# What does a DUF4327 family protein ask of a small binder?

What can a small protein hold on to here? The most distinctive feature of the site is Trp34, a broad, flat side chain on a helix of the target, a DUF4327 family protein from Oscillatoriophycideae. Tyr31, Ala39, Trp40, Trp42 and Cys43 lie in the same region, with acidic Glu46 and Glu50 further along and a loop running from Phe54 to Arg57.

Target sequence: MKSTQYSLTVIQAQVYQLVHEGIVSREQRIYTLWKHMSAWEWCRIEQELEKSNFLLRDCIGDLIGWEG

How does the starting design, a 77-residue minibinder, meet this surface? Its helix 2 brings Met29, His30, Lys33 and Phe34 to the target's Trp34. Its helix 3 sets Phe66 against Tyr31, Trp34, Trp42 and Leu56, and Arg65 against Glu46 and Glu50. The loop that follows reaches Tyr31, Arg29 and Arg57.

Starting design: FDAKKMVRDSLREIAREYGSKKAARIARMHSRKFNVMVSEEEAKGMMSEETAKEIVAMAMRSALRFIRDADIPDNED

Backbone model:
Amino acid sequence: MKSTQYSLTVIQAQVYQLVHEGIVSREQRIYTLWKHMSAWEWCRIEQELEKSNFLLRDCIGDLIGWEG
Amino acid sequence: FDAKKMVRDSLREIAREYGSKKAARIARMHSRKFNVMVSEEEAKGMMSEETAKEIVAMAMRSALRFIRDADIPDNED
């Protein structure tokens, strides 16, 4: 059973790893993360992103920081 | 009750209400993803009408958020 594991810091680390692996890039929109997650994961993450005032059309770089 | 039908019908209603190709695409995307979620809960023996209603609510919330926030291109029509 899933435990509480979704905070903004955890989400940022997960997304950073996806970028590092080349699965997504900082230039892509946050909503593109959708296809790399289960429905359950997405709903949890989307709630945290909304609390932090991210829009789904914002860039992934806005979420994890621009380094390149 | 039929959880997959409940999810599908709710998402189709959203797509019809907004009436755009963008909304229709979002509804299809959500139907596919949440259909998997329904199948997983059914396989675990965890599906109840209450759980189905929760899944519908989650799917509708996500779809409305996509319609509001995502810049997925509309079709040319």
């Amino acid at each position: 059973m899933k435990s509480t594991q979704y905070s903004l810091t955890v989400i940022q680390a997960q997304v950073y790893q996806l970028v590092h692996e080349g699965i997504v890039s900082r230039e892509q929109r946050i909503y593109t993360l959708w296809k790399h997650m289960s429905a359950w994961e997405w709903c949890r993450i989307e709630q945290e992103l909304e609390k932090s005032n991210f829009l789904l059309r914002d860039c992934i770089g806005d979420l994890i920081g621009w380094e390149g | 009750f039929d959880a997959k039908k409940m999810v599908r019908d709710s998402l189709r209603e959203i797509a019809r209400e907004y009436g755009s190709k963008k909304a229709a695409r979002i509804a299809r995307m959500h139907s596919r993803k949440f259909n998997v979620m329904v199948s997983e809960e059914e396989a675990k023996g965890m599906m109840s009408e209450e759980t189905a209603k929760e899944i519908v609510a989650m799917a509708m919330r996500s779809a409305l958020r996509f319609i509001r926030d995502a810049d997925i291109p509309d079709n040319e029509d």

Has any of this been seen in a laboratory? No: the structures and the binding outcomes below are all computed, not measured, and whether any design really binds is unknown.

## Trial 1: Met37 to Trp, Phe66 to Trp

Would a variant with Met37 to Trp and Phe66 to Trp outcompete the starting design for the target? Yes, plausibly it would; its predicted binding is better. On helix 2, residue 37 packs on the target's Ala39 and Trp40 both before and after. On helix 3, residue 66 keeps its packing on the target's Tyr31, Trp34, Trp42 and Leu56, and gains a hydrogen bond to Glu46. Larger aromatic surfaces probably suit this aromatic patch, though the trial doesn't separate the two changes. Both are carried forward.

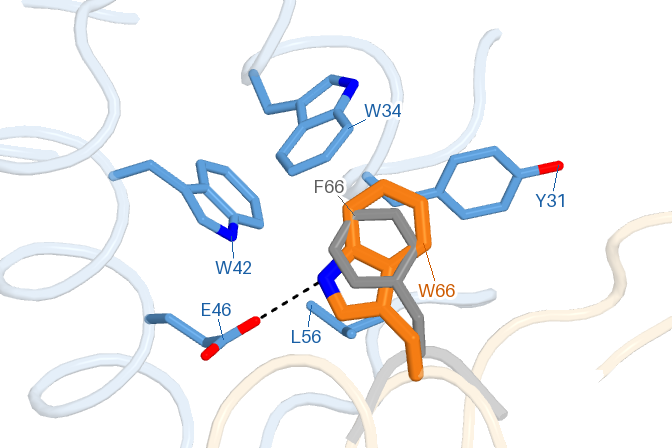
Close-up of Phe66 to Trp, with the old side chain gray, the new one orange and the target's Tyr31, Trp34, Trp42, Glu46 and Leu56 blue. These views use one predicted model apiece and draw its polar contacts as dashes; the text counts only contacts that most of the models share.

## Trial 2: His30 to Phe, Asp69 to Glu, Asp71 to Glu, Ile72 to Gln

Do His30 to Phe, Asp69 to Glu, Asp71 to Glu and Ile72 to Gln together reduce the binder's affinity for the target? Yes, the prediction is that they reduce it. Phe30 still packs on the target's Trp34, and Glu69 even adds a hydrogen bond to the backbone of Leu56. In the loop, however, Asp71 had a salt bridge with the target's Arg29 and contacts with Tyr31 and Arg57, and Glu71 holds none of them. Gln72 also loses the packing of Ile72 on Tyr31. These loop losses probably outweigh the gain at 69. The best design so far stays as it was.

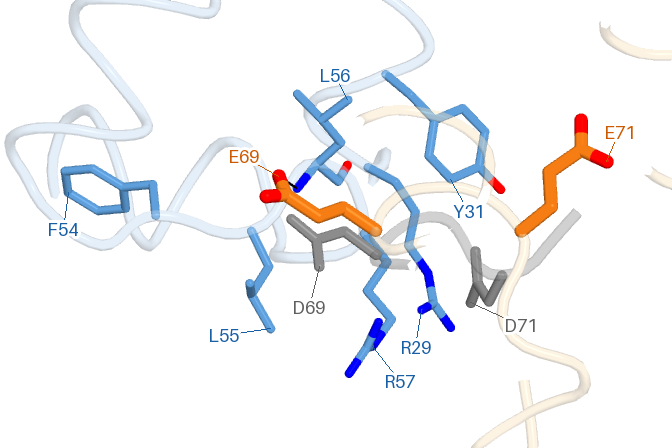
Close-up of Asp69 to Glu and Asp71 to Glu, with the target's Arg29, Tyr31, Phe54, Leu55, Leu56 and Arg57.

## Trial 3: Lys33 to Gln, Ser62 to Asn

Does binding survive Lys33 to Gln and Ser62 to Asn intact? No, it is predicted to weaken severely, and the model no longer places the binder with confidence. In the best design so far, Lys33 on helix 2 hydrogen-bonds to the backbone of the target's Trp34 and Met37 and packs on Trp34, Ser38 and Ala39. Ser62 on helix 3 hydrogen-bonds to Glu46. Gln is shorter than Lys and uncharged, so it may not replace that reach, but the pair is not separated here. Neither change is kept.

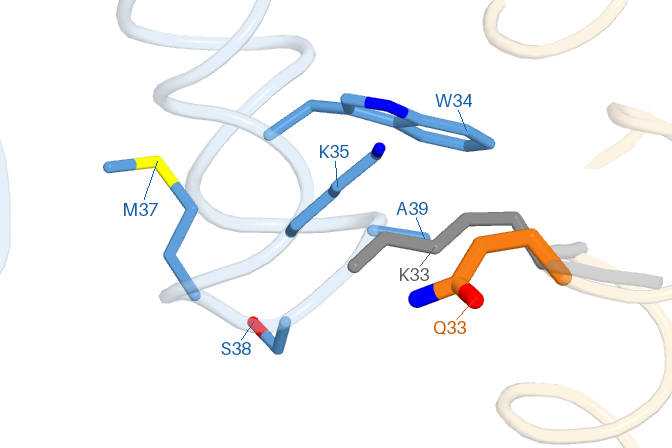
Close-up of Lys33 to Gln, with the target's Trp34, Lys35, Met37, Ser38 and Ala39.

## Trial 4: His30 to Val, Asp69 to Tyr

Would a variant with His30 to Val and Asp69 to Tyr outcompete the best design so far for the target? No, plausibly it would lose, with worse predicted binding. Val30 still packs on the target's Trp34, as His30 does. Tyr69 packs on Leu55 as well as Leu56 and stays hydrogen-bonded to Arg57 through its backbone. The visible losses are nearby: the binder's Lys33 no longer packs on Ser38, nor Arg65 on Glu50 and Leu56. Why those contacts slip is not clear from the model. Both changes are dropped.

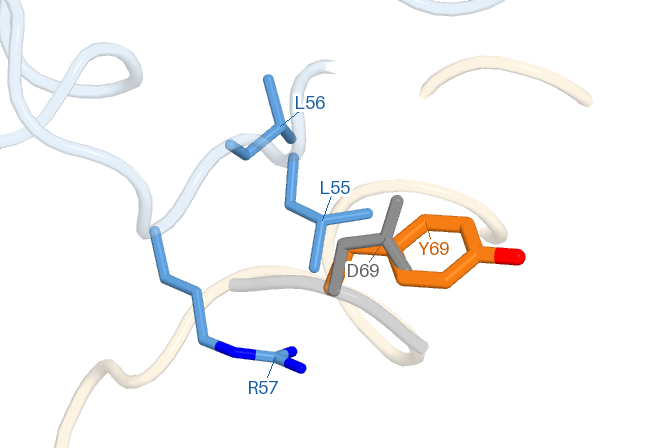
Close-up of Asp69 to Tyr, with the target's Leu55, Leu56 and Arg57.

## Trial 5: Lys33 to Glu, Arg61 to Ser

Do Lys33 to Glu and Arg61 to Ser reduce the binder's affinity for the target? Yes, they are predicted to reduce it greatly. Glu33 still packs on the target's Trp34, but the hydrogen bonds to the backbone of Trp34 and Met37 are gone, as is the packing on Ser38 and Ala39. On helix 3, Ser61 gives up the salt bridge that Arg61 makes with Glu50. Reversing the charge at 33 probably hurts, yet this trial cannot divide the blame. The best design so far is unchanged.

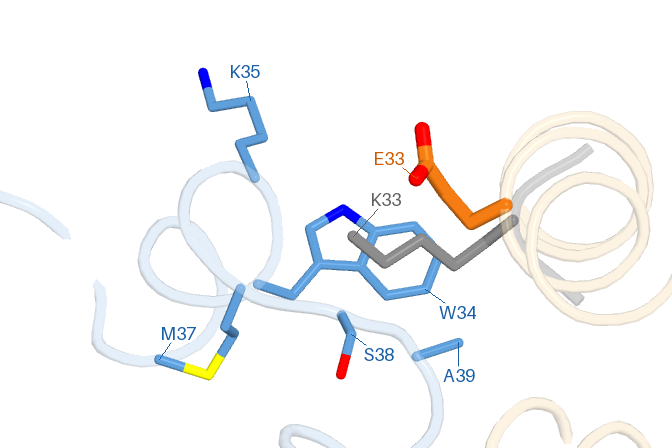
Close-up of Lys33 to Glu, with the target's Trp34, Lys35, Met37, Ser38 and Ala39.

## Trial 6: Ser31 to Glu, Arg61 to Ser, Asp69 to Gln, Ile72 to Leu

Does binding survive Ser31 to Glu, Arg61 to Ser, Asp69 to Gln and Ile72 to Leu intact? Yes, and it is predicted to improve. Gln69 keeps the backbone hydrogen bonding to the target's Arg57, packs on Leu55 and Leu56, and adds a side-chain hydrogen bond to the backbone of Leu56. Leu72 packs on Tyr31 just as Ile72 did, and residue 31 has no steady target contact either way. Ser61 again loses the salt bridge with Glu50, so that loss appears tolerable in this combination. The longer side chain at 69 may help, but no single change can claim the credit. All four are carried forward.

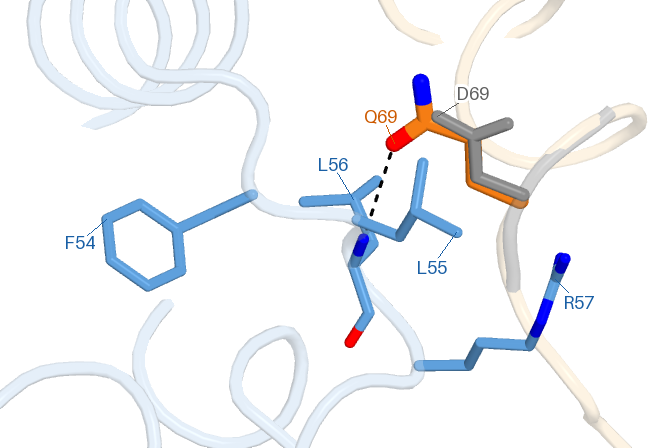
Close-up of Asp69 to Gln, with the target's Phe54, Leu55, Leu56 and Arg57.

## Trial 7: Asp2 to Ser, Glu17 to Lys

Would a variant with Asp2 to Ser and Glu17 to Lys outcompete the best design so far for the target? Plausibly not; the two look evenly matched in the predictions. Residue 2 sits in the loop at the start of the binder and residue 17 on helix 1, and neither has a steady target contact before or after. Changes of charge this far from the interface probably matter little to it. Neither is kept.

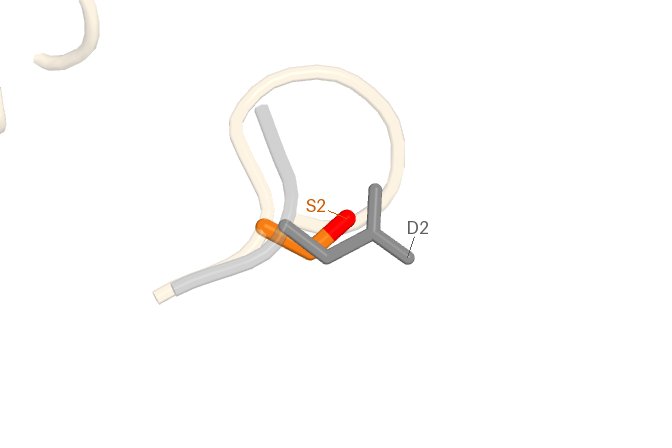
Close-up of Asp2 to Ser, with no target residue close enough to be drawn.

## Trial 8: Phe1 to Met, Asp2 to Ser, Lys5 to Arg, Glu40 to Asp

Do Phe1 to Met, Asp2 to Ser, Lys5 to Arg and Glu40 to Asp reduce the binder's affinity for the target? No, they are predicted to raise it. Residues 1 and 2 lie in the opening loop, residue 5 on helix 1 and residue 40 on helix 2. None has a steady target contact, old or new, so the contacts do not explain the gain. All four changes are carried forward.

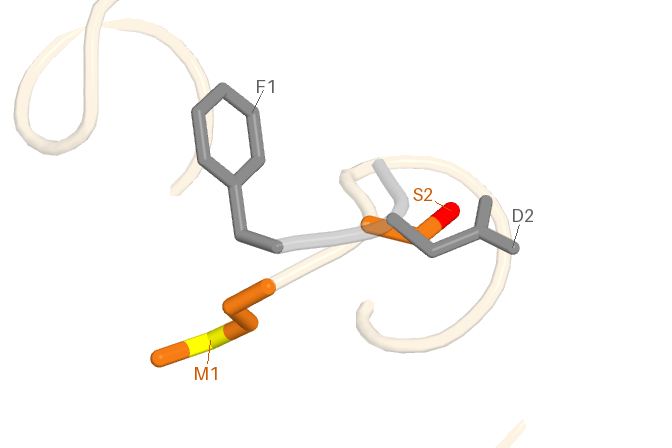
Close-up of Phe1 to Met and Asp2 to Ser, with no target residue close enough to be drawn.

## Trial 9: Phe34 to Glu, Trp37 to Asn

Does binding survive Phe34 to Glu and Trp37 to Asn intact? No, it is predicted to weaken drastically, without a reliable placement on the target. In the best design so far, Phe34 packs on the target's Ala39 and Cys43, and Trp37 on Ala39 and Trp40. Both replacements trade an aromatic side chain for a polar one, probably a poor match for these largely nonpolar neighbors. Neither is kept.

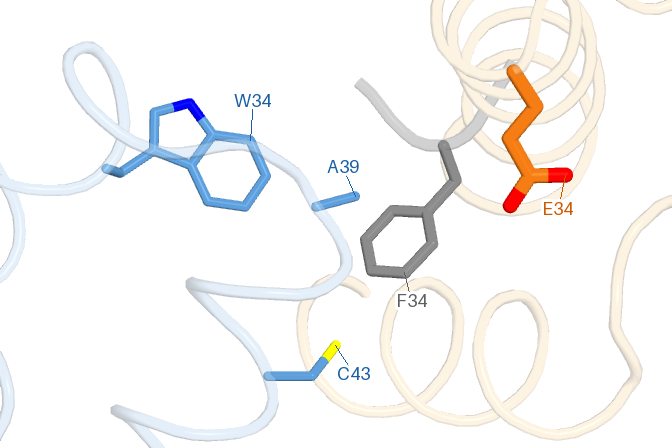
Close-up of Phe34 to Glu, the variant laid onto the earlier design's pose, with the target's Trp34, Ala39 and Cys43.

## Trial 10: Met29 to Pro, Arg65 to His, Gln69 to Glu, Leu72 to Met

Would a variant with Met29 to Pro, Arg65 to His, Gln69 to Glu and Leu72 to Met outcompete the best design so far for the target? No, plausibly it would lose by a wide margin, and its predicted pose cannot be trusted. At stake are Met29's packing on the target's Trp34, Arg65's salt bridges with Glu46 and Glu50, Gln69's bonds to the Leu56 and Arg57 stretch, and Leu72's packing on Tyr31. Proline tends to disrupt helices, so Met29 to Pro may disturb helix 2 itself, but four changes at once leave the cause open. All are dropped.

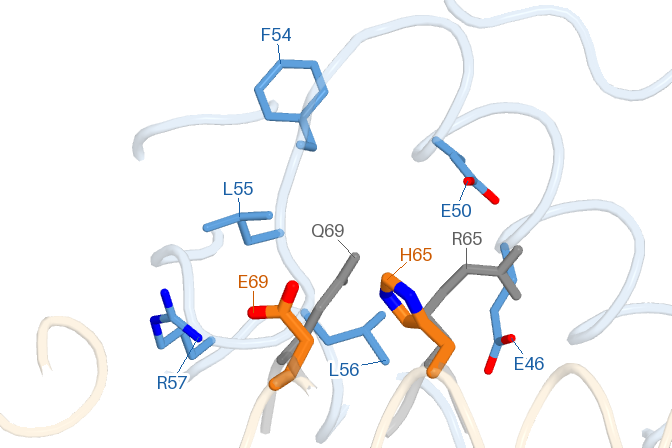
Close-up of Arg65 to His and Gln69 to Glu, the variant laid onto the earlier design's pose, with the target's Glu46, Glu50, Phe54, Leu55, Leu56 and Arg57.

## Trial 11: Lys33 to Arg, Phe34 to Leu, Arg68 to Met, Ala70 to Val

Do Lys33 to Arg, Phe34 to Leu, Arg68 to Met and Ala70 to Val reduce the binder's affinity for the target? Yes, the predicted drop is large. Arg33 keeps the hydrogen bonds to the backbone of the target's Trp34 and Met37 and adds one to Ser38, while Val70 packs on Leu56 as well as Tyr31. Leu34, though, makes only faint contact with Ala39 and none with Cys43, and the backbone hydrogen bonds from residues 68 and 69 to Arg57 disappear. Leu is smaller than Phe and probably covers less of the surface, but the trial does not isolate it. The best design so far stands.

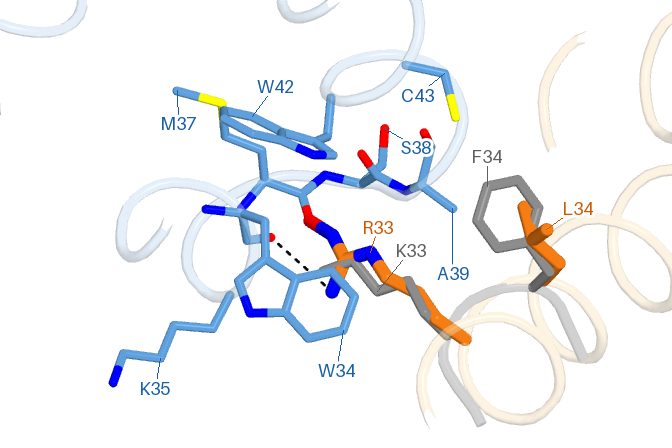
Close-up of Lys33 to Arg and Phe34 to Leu, with the target's Trp34, Lys35, Met37, Ser38, Ala39, Trp42 and Cys43.

## Trial 12: Lys33 to Gln, Ala70 to Gly

Does binding survive Lys33 to Gln and Ala70 to Gly intact? No, it is predicted to weaken greatly. Gln33 keeps a hydrogen bond to the backbone of the target's Met37 but loses the one to Trp34. Gly70, with no side chain to offer, gives up Ala70's packing on Tyr31, and the binder's Pro73 packs there instead. Asp71 also loses its salt bridge with Arg29. Perhaps the loop settles differently, but either change could be responsible. Neither is kept.

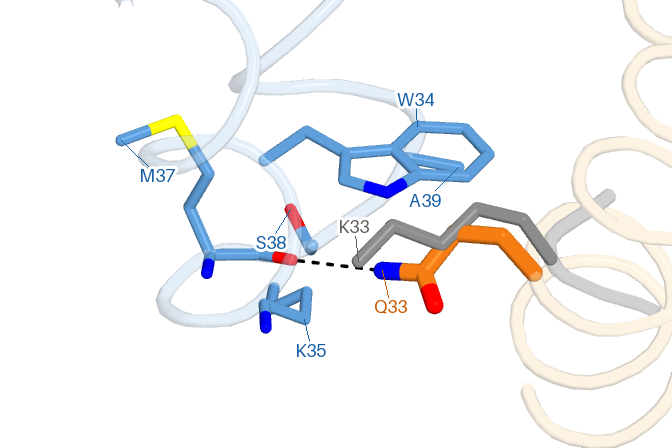
Close-up of Lys33 to Gln, with the target's Trp34, Lys35, Met37, Ser38 and Ala39.

## Trial 13: Phe34 to Val, Ala70 to Pro

Would a variant with Phe34 to Val and Ala70 to Pro outcompete the best design so far for the target? No, plausibly it would lose heavily, and the model finds no dependable pose. Phe34 had packed on the target's Ala39 and Cys43, and Ala70 on Tyr31. Val is nonpolar like Phe but much smaller, so it probably fills less of the space. The proline in the loop may matter as well. Both changes are dropped.

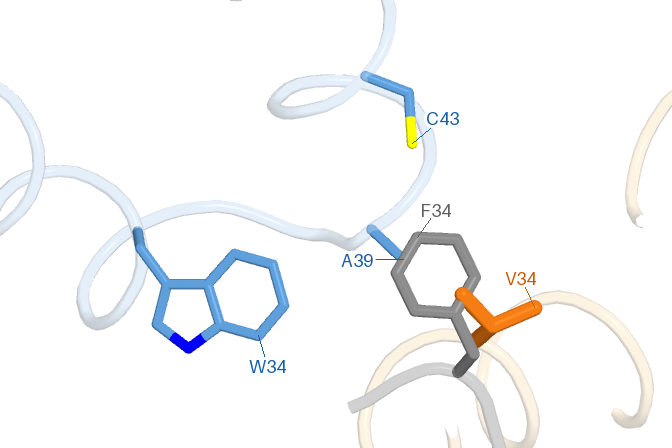
Close-up of Phe34 to Val, with the target's Trp34, Ala39 and Cys43.

## Trial 14: Arg65 to Phe, Leu72 to Asp

Do Arg65 to Phe and Leu72 to Asp reduce the binder's affinity for the target? Yes, they are predicted to reduce it sharply. Phe65 still packs on the target's Glu46, Glu50 and Leu56, but an uncharged ring cannot form the salt bridges that Arg65 makes with the two acids. Asp72 loses Leu72's packing on Tyr31, and the neighboring Ala70 lets go of Tyr31 too. Lost charge pairing probably contributes, alongside the loosened loop. Neither change is kept.

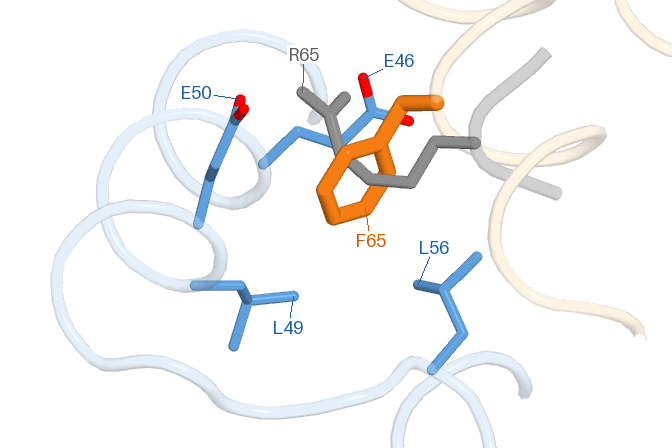
Close-up of Arg65 to Phe, with the target's Glu46, Leu49, Glu50 and Leu56.

## Trial 15: Arg68 to Asn, Ala70 to Asn, Asp71 to Gly, Leu72 to Phe

Does binding survive Arg68 to Asn, Ala70 to Asn, Asp71 to Gly and Leu72 to Phe intact? No, it is predicted to weaken severely. Gly71 has no side chain with which to keep Asp71's salt bridge to the target's Arg29 or its hydrogen bond to Tyr31. Asn70 loses its hold on Tyr31, Phe72 only grazes that residue, and Asn68 drops the backbone hydrogen bond to Arg57. The loss of charge at 71 is a likely contributor, not a proven one. The best design so far remains.

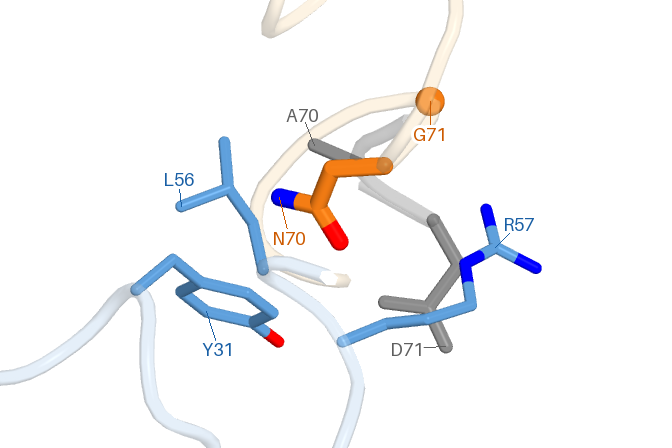
Close-up of Asp71 to Gly and Ala70 to Asn, the old binder laid onto the new pose, with the target's Tyr31, Leu56 and Arg57.

## Trial 16: Phe34 to Tyr, Trp37 to Met, Trp66 to Met, Gln69 to Leu

Would a variant with Phe34 to Tyr, Trp37 to Met, Trp66 to Met and Gln69 to Leu outcompete the best design so far for the target? No, plausibly it would lose by a large margin, with no credible predicted pose. Trp66 had packed on the target's Tyr31, Trp34, Trp42 and Leu56 and hydrogen-bonded to Glu46, while Gln69 had bonded to the backbone of Leu56. Neither Met66 nor Leu69 has a polar side chain to renew those bonds, which may be part of the cost. All four changes are dropped.

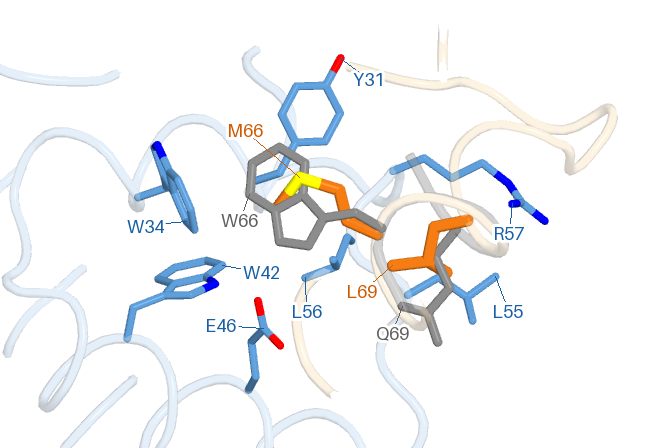
Close-up of Gln69 to Leu and Trp66 to Met, the variant laid onto the earlier design's pose, with the target's Tyr31, Trp34, Trp42, Glu46, Leu55, Leu56 and Arg57.

## Trial 17: Lys33 to Val, Ala70 to Glu

Do Lys33 to Val and Ala70 to Glu reduce the binder's affinity for the target? Yes, the predicted loss is large, and the pose is not reliable. Val33 cannot make the side-chain hydrogen bonds that Lys33 makes to the backbone of the target's Trp34 and Met37. Glu70 puts a larger, charged group where small Ala70 had packed on Tyr31. Either could plausibly do the harm. Neither is kept.

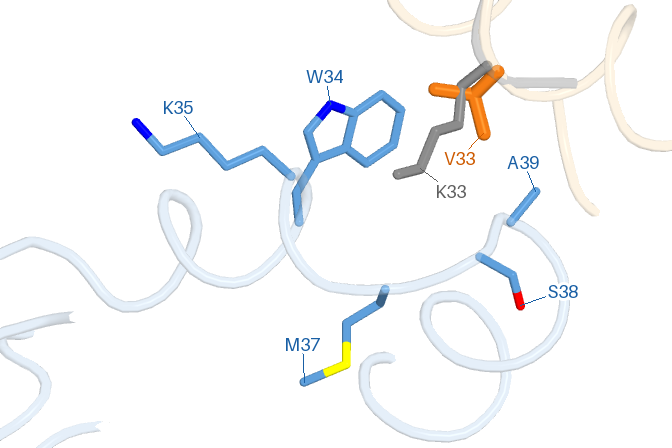
Close-up of Lys33 to Val, the variant laid onto the earlier design's pose, with the target's Trp34, Lys35, Met37, Ser38 and Ala39.

## Which design comes out best?

The best overall is the design that emerged from trial 8, carrying the changes of trials 1, 6 and 8. It is predicted to bind far better than the starting design, with a confidently modelled interface.

Final design: MSAKRMVRDSLREIAREYGSKKAARIARMHERKFNVWVSDEEAKGMMSEETAKEIVAMAMSSALRWIRQADLPDNED

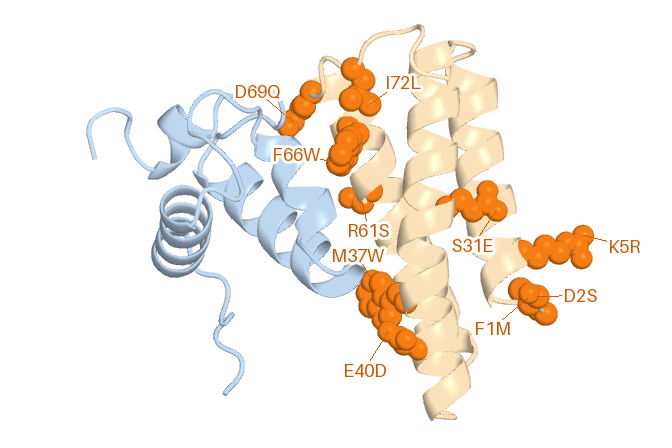
The whole final complex, with the target pale blue, the binder pale orange and the side chains that differ from the start shown as orange spheres.

## What does this target want from a binder?

What should helix 2 bring? The predictions favor Lys at 33, reaching the backbone of the target's Trp34 and Met37, and Phe at 34, against Ala39 and Cys43. Every variant that replaced either was predicted to be far worse, even with Arg at 33 or Tyr at 34, though always alongside other changes. Trp at 37 came in with a gain, and both trials that removed it lost heavily.

What should helix 3 bring? Trp at 66 for the aromatic patch and Glu46, Arg at 65 for the two acids, and Gln at 69 for the Leu55 to Arg57 stretch are the favored choices. Arg61 seems dispensable, since a better variant lacks it.

And the loop? Small Ala at 70, acidic Asp at 71 and nonpolar Leu at 72 are favored around Tyr31 and Arg29. Asp71 was not matched even by Glu, although that change never came alone.

What is best avoided? The predictions speak against polar or undersized replacements at 34 and 37, loss of the positive charge at 33 or 65, and disturbance of the loop from 70 to 72. Changes away from the interface can still shift the predicted outcome, for reasons the contacts do not show.